Interviewer: The starting design is an antibody Fv against a eukaryotic BolA-like protein.

The target: MFNVVRTMATRVSGGPIELCIREKLTSQLSPVVLEIRNDSWKHASHHGLRPEGNTTESHFKIDIVSEAFQGKSQPARHRMIYAILDDEIKNKGVHALQMKTKTPTEANK

The starting design: VH: QVQLVQSGAEVKKPGASVKVSCKASGYTFTKNNLNWMRQAPGQGLEWMGWITPMFDVMKYADKFQGRVTFTLDTSISTAYMELSRLRSDDTAVYYCARLHKTLIGLDYWGQGTLVTVSS VL: DVVMTQSPLSLPVTLGQPASISCRSSQSLLYTDGTSLLHWYLQKPGQSPQLLIYKASNRFSGVPDRFSGSGSGTDFTLKISRVEAEDVGVYYCMQTLQSTRTFGQGTKLEIK

A model of the two together, with the target as the first chain:
């Protein structure tokens, strides 16, 4: 009788740091698009590690579309995201963030 | 412990403005989105907008665009909501509430501020 | 704007009996982690609203286990397994997925 295990599985995609990043950006910036990729496997020393084998959460790429960026320069938008994720960077091992930041108007062009 | 304390009840005449304060304690004020709601007597909750204190960024509900202004004094962990050109149907209890960082839901509410608009 | 529709709007319940409140959204509230950004609040008479259930099904701290939430996407239900006198008040659903937040109209629960 093995059916119970298969019917109960709901799993969060990505690791705990990625989830926290997503939740914090959502609560602060209310984005209409938020895509987060864990790129840590690309920075492993001498390995050809594939993304599916990666358990490290140190390098992320964030594509975000939010009205909160209206009237702000790209450097200002990046500072906003660094400020939101300060704890993850200082205390949780996030080493690098790559960011694409747009307003909804910019994303439609 | 998290607490949001609002300013006291106000009585205003039509055409005036009101400014309601919301003082936060028990958490780092700049780390949470803050929402404003109102509730007319016998009516449901109505969302007015939010502010992200870290960046002084806000969104106003369309109904209030042009009449409502959110401001901050981060040195005293206080948010303000100002509603101008008051009319009698602006009589309501006004609430501030904190958006939880990871639950993304309003976890703590102020006690409410009754604003009465009468001629 | 996402329209949130509650039913019933008035809910008289016999003490000790179950109660069920429906909330439907005009758009999916599904968040990227598979949860829905739909929350339930109780406003007791003369009080501020208090959070009961977050992300459709999670009880907030201190909420009795007779309260449960279910549903996903657009259709949500709040259940009270055995209504107590302290459960009297108005129940609201709210979505926080969209930048423009919206509430349901409220469901007034009364003991009959």
């Amino acid at each position: 009788m093995f059916n119970v295990v298969r019917t109960m599985a709901t799993r969060v995609s990505g690791g705990p740091i990625e989830l926290c990043i997503r939740e914090k950006l959502t609560s602060q910036l209310s984005p209409v698009v938020l895509e987060i990729r864990n790129d840590s496997w690309k920075h492993a020393s001498h390995h050809g590690l594939r993304p599916e084998g990666n358990t490290t959460e140190s390098h992320f790429k964030i594509d975000i579309v939010s009205e909160a960026f209206q009237g702000k320069s790209q450097p200002a938008r990046h500072r906003m995201i660094y400020a939101i994720l300060d704890d993850e960077i200082k205390n949780k091992g996030v080493h690098a963030l790559q960011m694409k930041t747009k307003t909804p108007t910019e994303a439609n062009k | 412990q998290v607490q949001l304390v609002q300013s006291g009840a106000e009585v205003k005449k039509p055409g005036a403005s009101v400014k309601v304060s919301c003082k936060a304690s028990g958490y780092t004020f700049t780390k949470n989105n803050l929402n404003w709601m109102r509730q007319a007597p016998g009516q449901g909750l109505e969302w007015m907008g939010w502010i992200t204190p870290m960046f002084d960024v806000m969104k106003y509900a369309d109904k209030f665009q042009g009449r409502v202004t959110f401001t901050l004094d981060t040195s005293i962990s206080t948010a303000y909501m100002e509603l101008s050109r008051l009319r009698s149907d602006d009589t309501a209890v006004y609430y501030c509430a904190r958006l939880h960082k990871t639950l993304i839901g309003l976890d703590y509410w102020g006690q409410g501020t009754l604003v009465t608009v009468s001629s | 704007d996402v329209v949130m529709t509650q039913s019933p709007l008035s809910l008289p319940v016999t003490l000790g009996q179950p109660a069920s409140i429906s909330c439907r959204s005009s758009q999916s509230l599904l968040y990227t982690d598979g949860t829905s950004l739909l929350h339930w609040y109780l406003q007791k008479p003369g009080q501020s609203p208090q959070l009961l259930i977050y992300k459709a099904s999670n009880r907030f701290s201190g909420v009795p286990d007779r309260f449960s939430g279910s549903g996903s996407g657009t259709d949500f239900t709040l259940k009270i397994s055995r209504v107590e006198a302290e459960d009297v008040g108005v129940y609201y659903c709210m979505q926080t997925l969209q930048s423009t937040r919206t509430f349901g109209q409220g469901t007034k629960l009364e003991i009959k």

How does it sit?

Designer: Binder residues carry HC or LC, for heavy or light chain, and are numbered sequentially along each; unprefixed residues are the target's. HC CDR3 and LC CDR1 lie against the helical stretch from Arg22 to Gln28, while HC CDR2 reaches a hydrophobic patch around Met80. Salt bridges join HC Lys59 to Glu67 and LC Lys55 to Glu23. All structures and outcomes here are computed rather than measured.

Interviewer: The first trial makes HC K101V and I104L. The lysine hydrogen-bonds to Ser27 through backbone, and the isoleucine rests against Glu23, Thr26 and Ser27. True or false: binding changes very little.

Designer: False; predicted binding improves, and this becomes the working design. HC Val101 meets Lys24, while HC Leu104 keeps Thr26 and Ser27. Removing a positive charge near Lys24 may help, though neither replacement is tested alone.

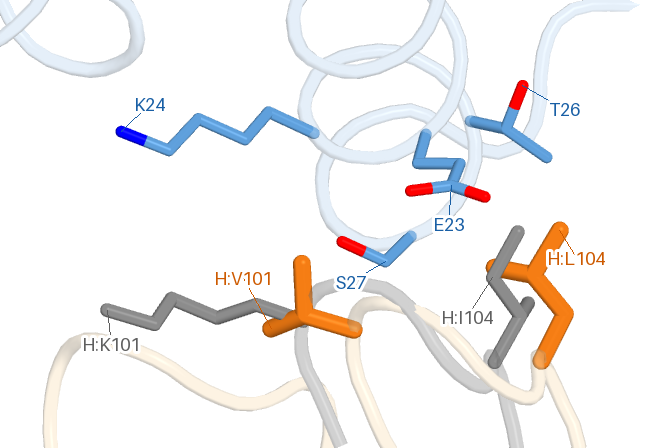
HC K101V and I104L beside Glu23, Lys24, Thr26 and Ser27, with old side chains gray, new ones orange and target residues blue. Throughout, dashed lines are the polar contacts of just the one model drawn; only those that persist from model to model count as bonds in the text.

Interviewer: Can HC T52N, H100G and L106F be regarded as beneficial? The threonine touches Gln28 and hydrogen-bonds to its backbone; the others have no steady contact.

Designer: Yes, they are predicted to be beneficial, and all are carried forward. HC Asn52 bonds to both the backbone and side chain of Gln28, and HC Asn33 gains a bond to the Ser27 backbone. The other new residues still lack steady contact. An amide can both donate and accept hydrogen bonds, which plausibly suits Gln28.

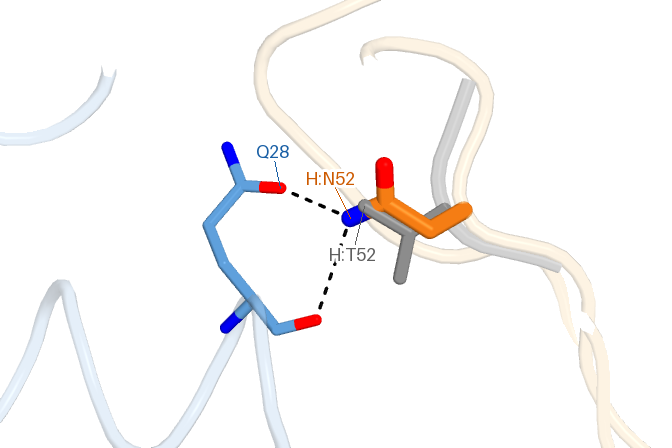
HC T52N beside Gln28.

Interviewer: HC Phe55 lies against Leu29, Met80, Ala83 and Ile84, and HC Lys59 pairs with Glu67. Would you expect HC F55M and K59R to help?

Designer: No, they should hinder engagement, so the working design stands. Arginine preserves the salt bridge, but methionine reaches only Met80. A flexible chain probably covers this patch less well than a broad ring.

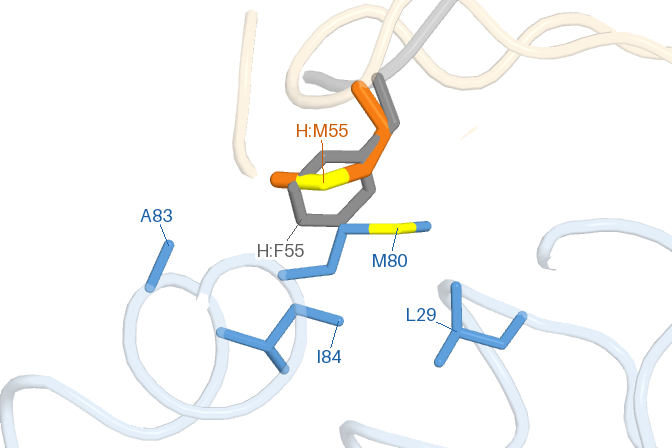
HC F55M beside Leu29, Met80, Ala83 and Ile84.

Interviewer: HC Val101 now touches Glu23 and Lys24, and HC Leu104 touches Thr26 and Ser27. True or false: HC V101Y with L104K would cost some binding.

Designer: True, and the predicted loss is large. The variant cannot be placed reliably on the target, so any role for added bulk or charge against the helix is conjecture.

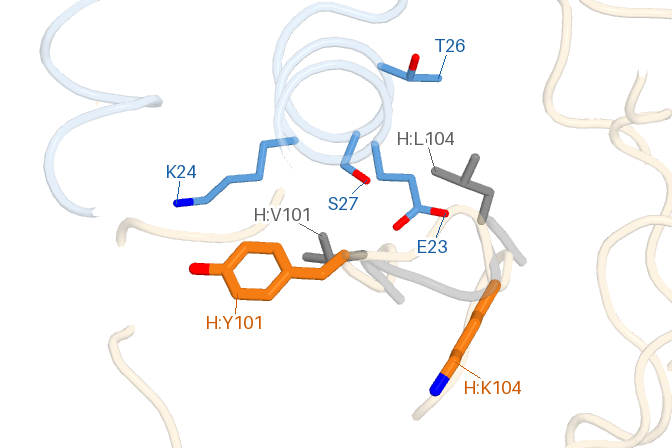
HC V101Y and L104K with Glu23, Lys24, Thr26 and Ser27.

Interviewer: LC Asp33 grazes Arg11 and Val12, and LC Arg101 hydrogen-bonds to Ser30. True or false: LC D33P with R101Y makes little difference.

Designer: False; modelled binding improves, and both join the working design. The proline has no steady partner, the tyrosine only brushes Ser30, and some hydrogen bonds elsewhere disappear. The contacts do not explain this gain.

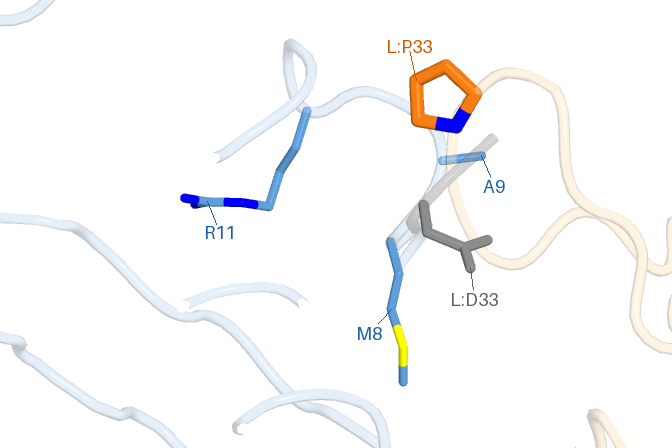
LC D33P near Met8, Ala9 and Arg11, with the old binder laid onto the new pose.

Interviewer: HC N52T and G100H restore starting residues. The asparagine bonds to Gln28, and the glycine skims Ser27. Can this be considered beneficial?

Designer: No, it is computed to be detrimental. Threonine touches Gln28 without hydrogen bonding, histidine only skims Ser27, and HC Asn33 loses its own hold on Gln28. This suggests the asparagines work together, although the glycine may also matter through loop shape.

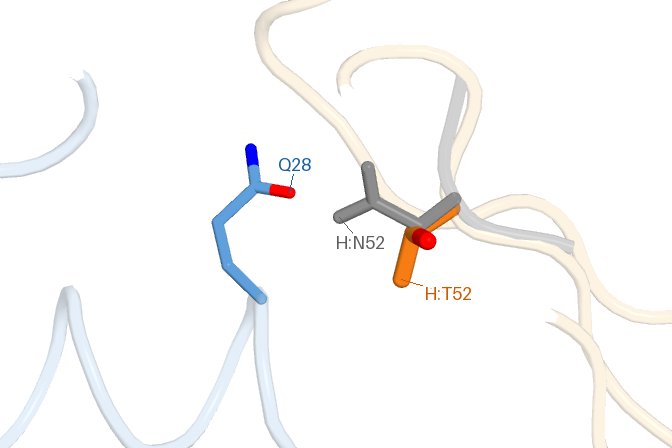
HC N52T beside Gln28.

Interviewer: Would you expect HC V101E with LC P33D to help? The valine rests on Lys24, and the proline has no lasting contact.

Designer: No, they should greatly hinder engagement. The glutamate lies against Ser27 instead of pairing with Lys24, and the aspartate grazes Thr10 and Val12. Nearby Glu23 may make added negative charge unwelcome.

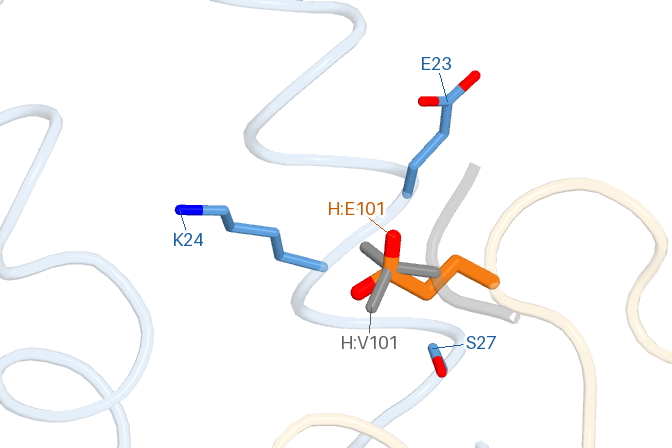
HC V101E beside Glu23, Lys24 and Ser27.

Interviewer: HC F55I and L104K replace the ring on the hydrophobic patch and the leucine on Thr26 and Ser27. True or false: some binding is lost.

Designer: True; predicted binding falls sharply. Isoleucine keeps only Met80, and lysine finds no stable partner. Both probably give up useful nonpolar packing, though their shares cannot be separated.

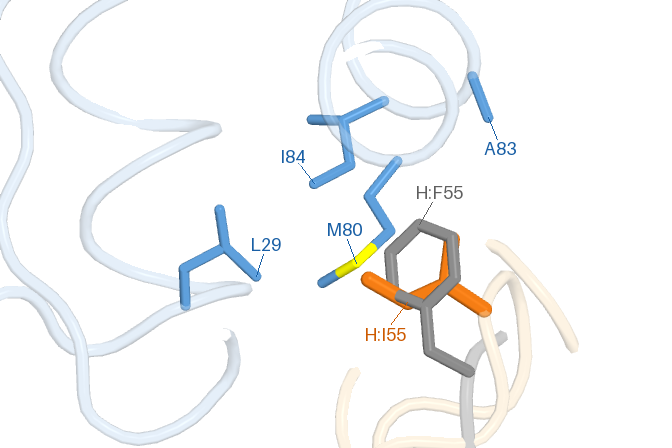
HC F55I beside Leu29, Met80, Ala83 and Ile84.

Interviewer: HC Asn33 bonds to the backbones of Ser27 and Gln28, while LC Ser99 brushes Ser30 and Val32. True or false: HC N33D with LC S99D changes binding very little.

Designer: False; computed binding deteriorates greatly, and no dependable pose emerges. Aspartate lacks asparagine's side-chain hydrogen-bond donor and could repel backbone carbonyls, but that is an inference, and the LC replacement may contribute.

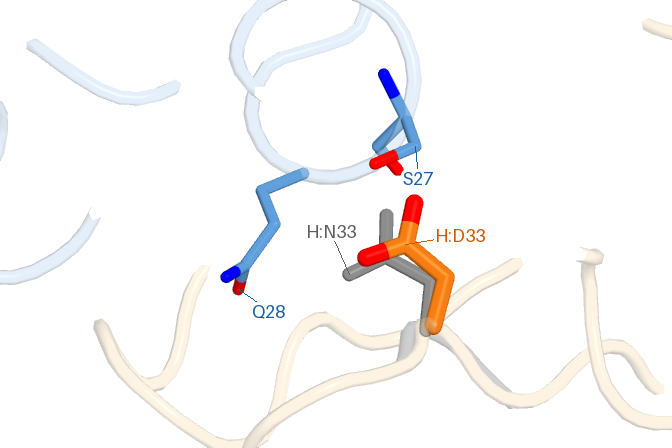
HC N33D beside Ser27 and Gln28, with the variant laid onto the earlier design's pose.

Interviewer: Can HC K59Y with LC Q98I be regarded as beneficial? The lysine pairs with Glu67, and the glutamine has no steady contact.

Designer: No, the pair is predicted to be detrimental. Tyrosine leans on Glu67 and isoleucine reaches Val5, but this packing apparently fails to make up for the lost salt bridge.

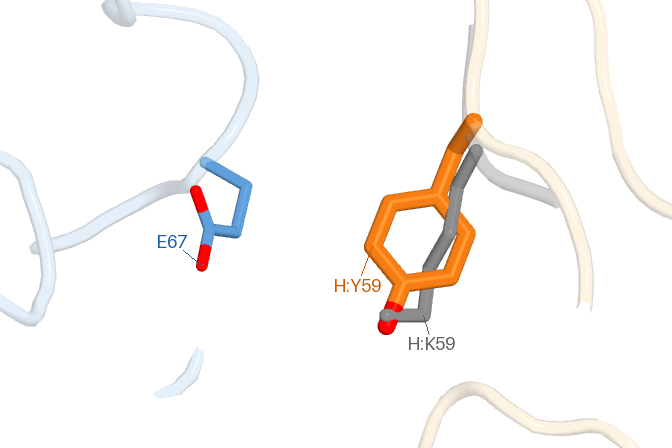
HC K59Y beside Glu67.

Interviewer: Would you expect HC V101L with LC Y101F to help? The valine sits against Lys24, and the tyrosine just reaches Ser30.

Designer: No, engagement should suffer badly. Leucine trades Lys24 for a backbone hydrogen bond to Ser27, and phenylalanine has no steady contact. HC Leu103 takes over from HC Leu104 on the helix, suggesting that even conservative replacements can reseat the loop.

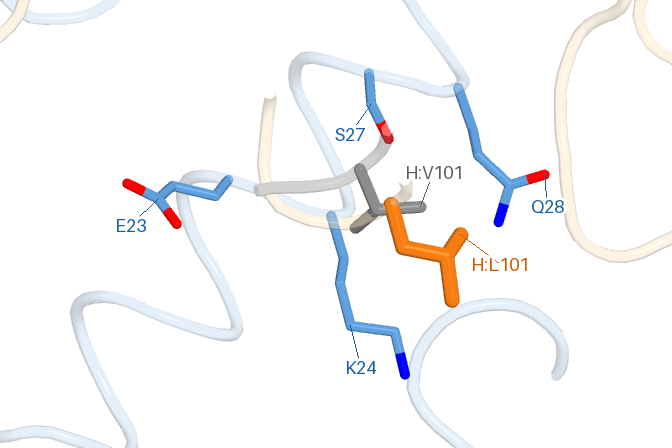
HC V101L beside Glu23, Lys24, Ser27 and Gln28.

Interviewer: HC Lys31 grazes Gln28, and HC Phe55 covers the hydrophobic patch. True or false: HC K31N with F55L would cost binding.

Designer: True, a great deal in the prediction. Asparagine still grazes Gln28, while leucine keeps Met80 and Ile84 but misses Leu29 and Ala83. HC Leu104 also loses its helix contacts. Hydrophobicity without the ring's shape seems insufficient.

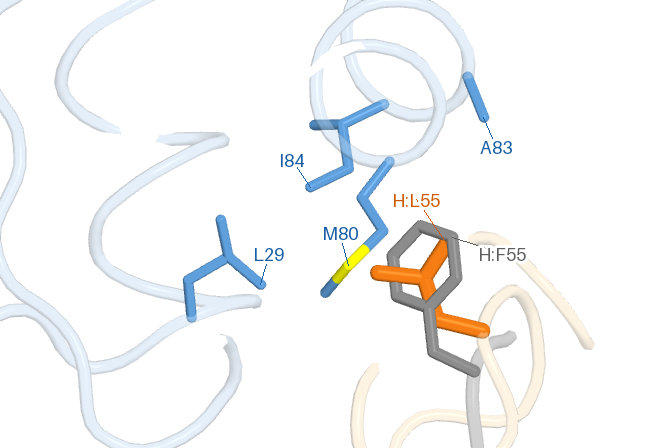
HC F55L beside Leu29, Met80, Ala83 and Ile84.

Interviewer: HC T102A and LC Y101N replace residues that only brush Glu23 and Ser30, respectively. True or false: binding hardly changes.

Designer: False; modelled binding deteriorates severely. Alanine still brushes Glu23 and asparagine has no steady partner, but the binder shifts, and HC Val101 and HC Leu104 lose their packing. The replaced residues may support the loops indirectly.

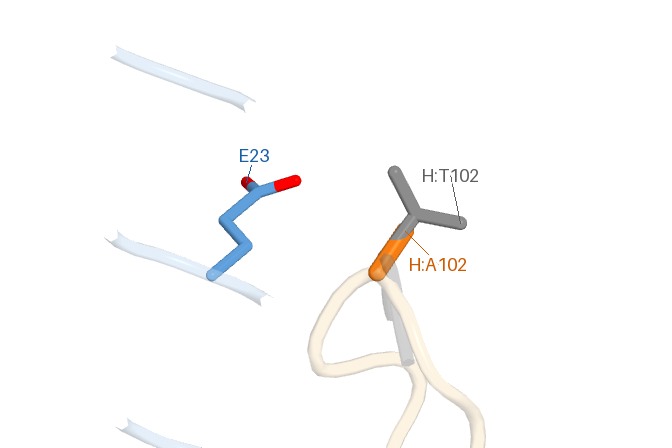
HC T102A beside Glu23.

Interviewer: Can LC L97K, Q98R and S99L be counted as beneficial? Of the old residues, only the serine reaches the target, lightly, at Ser30 and Val32.

Designer: No, the predicted effect is detrimental. The new leucine settles against Ser30, while neither charged residue finds a partner. HC Leu104 again gives way to HC Leu103, which may outweigh the local gain.

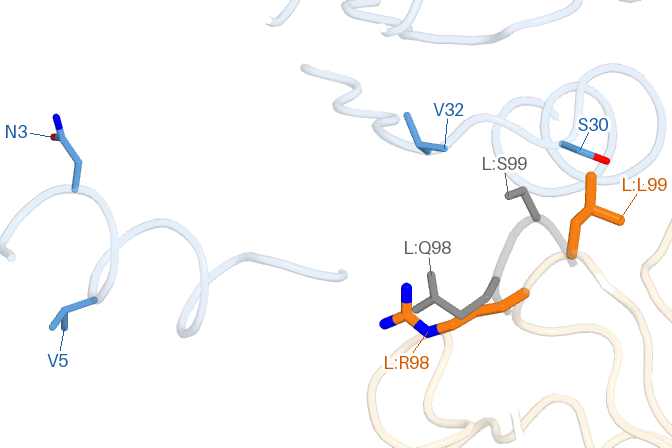
LC S99L and Q98R with Asn3, Val5, Ser30 and Val32.

Interviewer: Would you expect HC V101L to help alongside LC S99T? The valine contacts Lys24, and the serine skims Ser30 and Val32.

Designer: No, they should strongly hinder engagement. Leucine moves to Ser27 and Gln28, threonine skims Ser30, and HC Asn33 loses its bond to Gln28. Both trials containing HC V101L fare much worse, which casts suspicion on the longer side chain without isolating it.

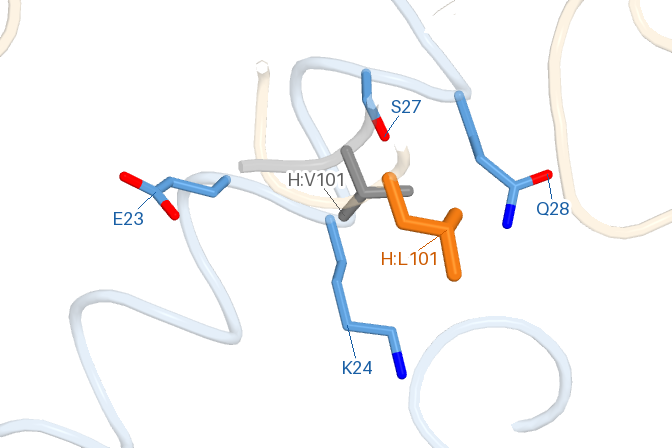
HC V101L with Glu23, Lys24, Ser27 and Gln28.

Interviewer: HC Trp50 rests on Ser30, and HC Phe55 on the patch around Met80. True or false: HC W50T with F55M would sacrifice binding.

Designer: True; the computed loss is large. Threonine loses Ser30 and the pose shifts. Methionine touches Leu29, Ala68, Phe69 and Met80, with a backbone bond to Lys72, but the Glu67 salt bridge disappears. The aromatic rings may hold the binder in register.

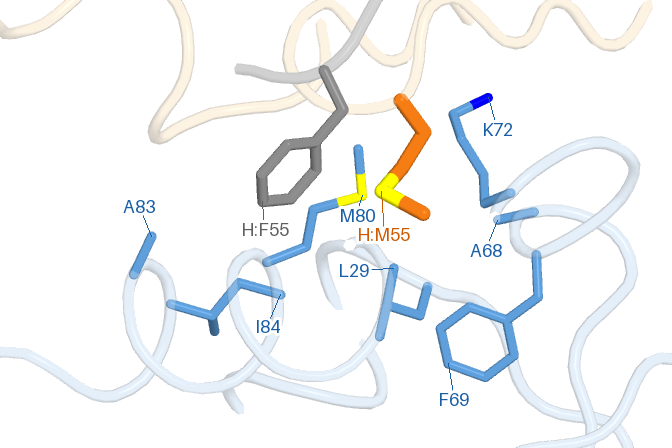
HC F55M among Leu29, Ala68, Phe69, Lys72, Met80, Ala83 and Ile84.

Interviewer: HC Asn52 bonds to Gln28, HC Val101 touches Lys24, and LC Ser36 has no steady contact. True or false: HC N52T and V101N with LC S36N change little.

Designer: False; predicted binding drops steeply. Threonine scarcely reaches Gln28, which HC Asn33 also releases. HC Asn101 bonds to Ser27, and LC Asn36 remains unengaged. Losing both the Gln28 network and the Lys24 packing is a likely reason.

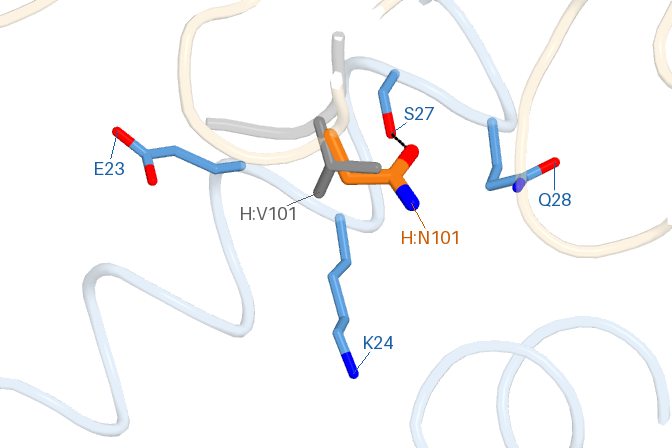
HC V101N beside Glu23, Lys24, Ser27 and Gln28.

Interviewer: Which design comes out best overall?

Designer: The working design carrying HC T52N, H100G, K101V, I104L and L106F, with LC D33P and R101Y. It is predicted to bind far better than the start, with a confidently modelled interface.

Its sequence: VH: QVQLVQSGAEVKKPGASVKVSCKASGYTFTKNNLNWMRQAPGQGLEWMGWINPMFDVMKYADKFQGRVTFTLDTSISTAYMELSRLRSDDTAVYYCARLGVTLLGFDYWGQGTLVTVSS VL: DVVMTQSPLSLPVTLGQPASISCRSSQSLLYTPGTSLLHWYLQKPGQSPQLLIYKASNRFSGVPDRFSGSGSGTDFTLKISRVEAEDVGVYYCMQTLQSTYTFGQGTKLEIK

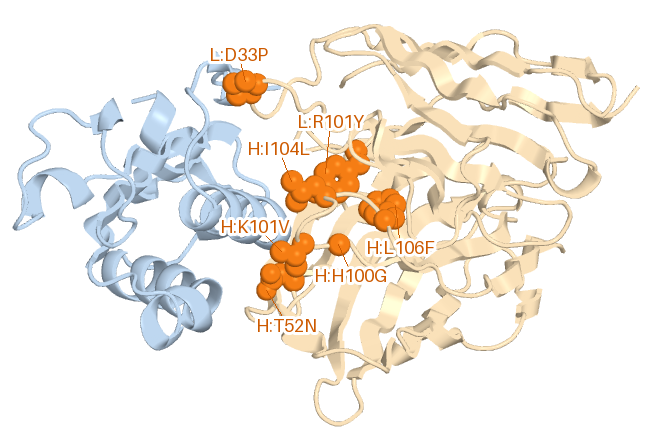
The final complex, with the target pale blue, the binder pale orange and side chains that differ from the start as orange spheres.

Interviewer: What does this target want from a binder?

Designer: The predictions favor an aromatic ring, HC Phe55, across Leu29, Met80, Ala83 and Ile84, and neutral amides, HC Asn33 and HC Asn52, bonding around Ser27 and Gln28. Along the helix they favor compact HC Val101 against Lys24, nonpolar HC Leu104 against Thr26 and Ser27, and LC Tyr31 against Arg22 and Thr26. HC Trp50 covers Ser30, while positive charges, HC Lys59 and LC Lys55, meet Glu67 and Glu23.

They disfavor aliphatic substitutes for HC Phe55, larger or polar residues in place of HC Val101, lysine in place of HC Leu104, and new contacts bought by unseating HC CDR3. Because the replacements come in groups, each preference is an inference, firmest where several trials agree.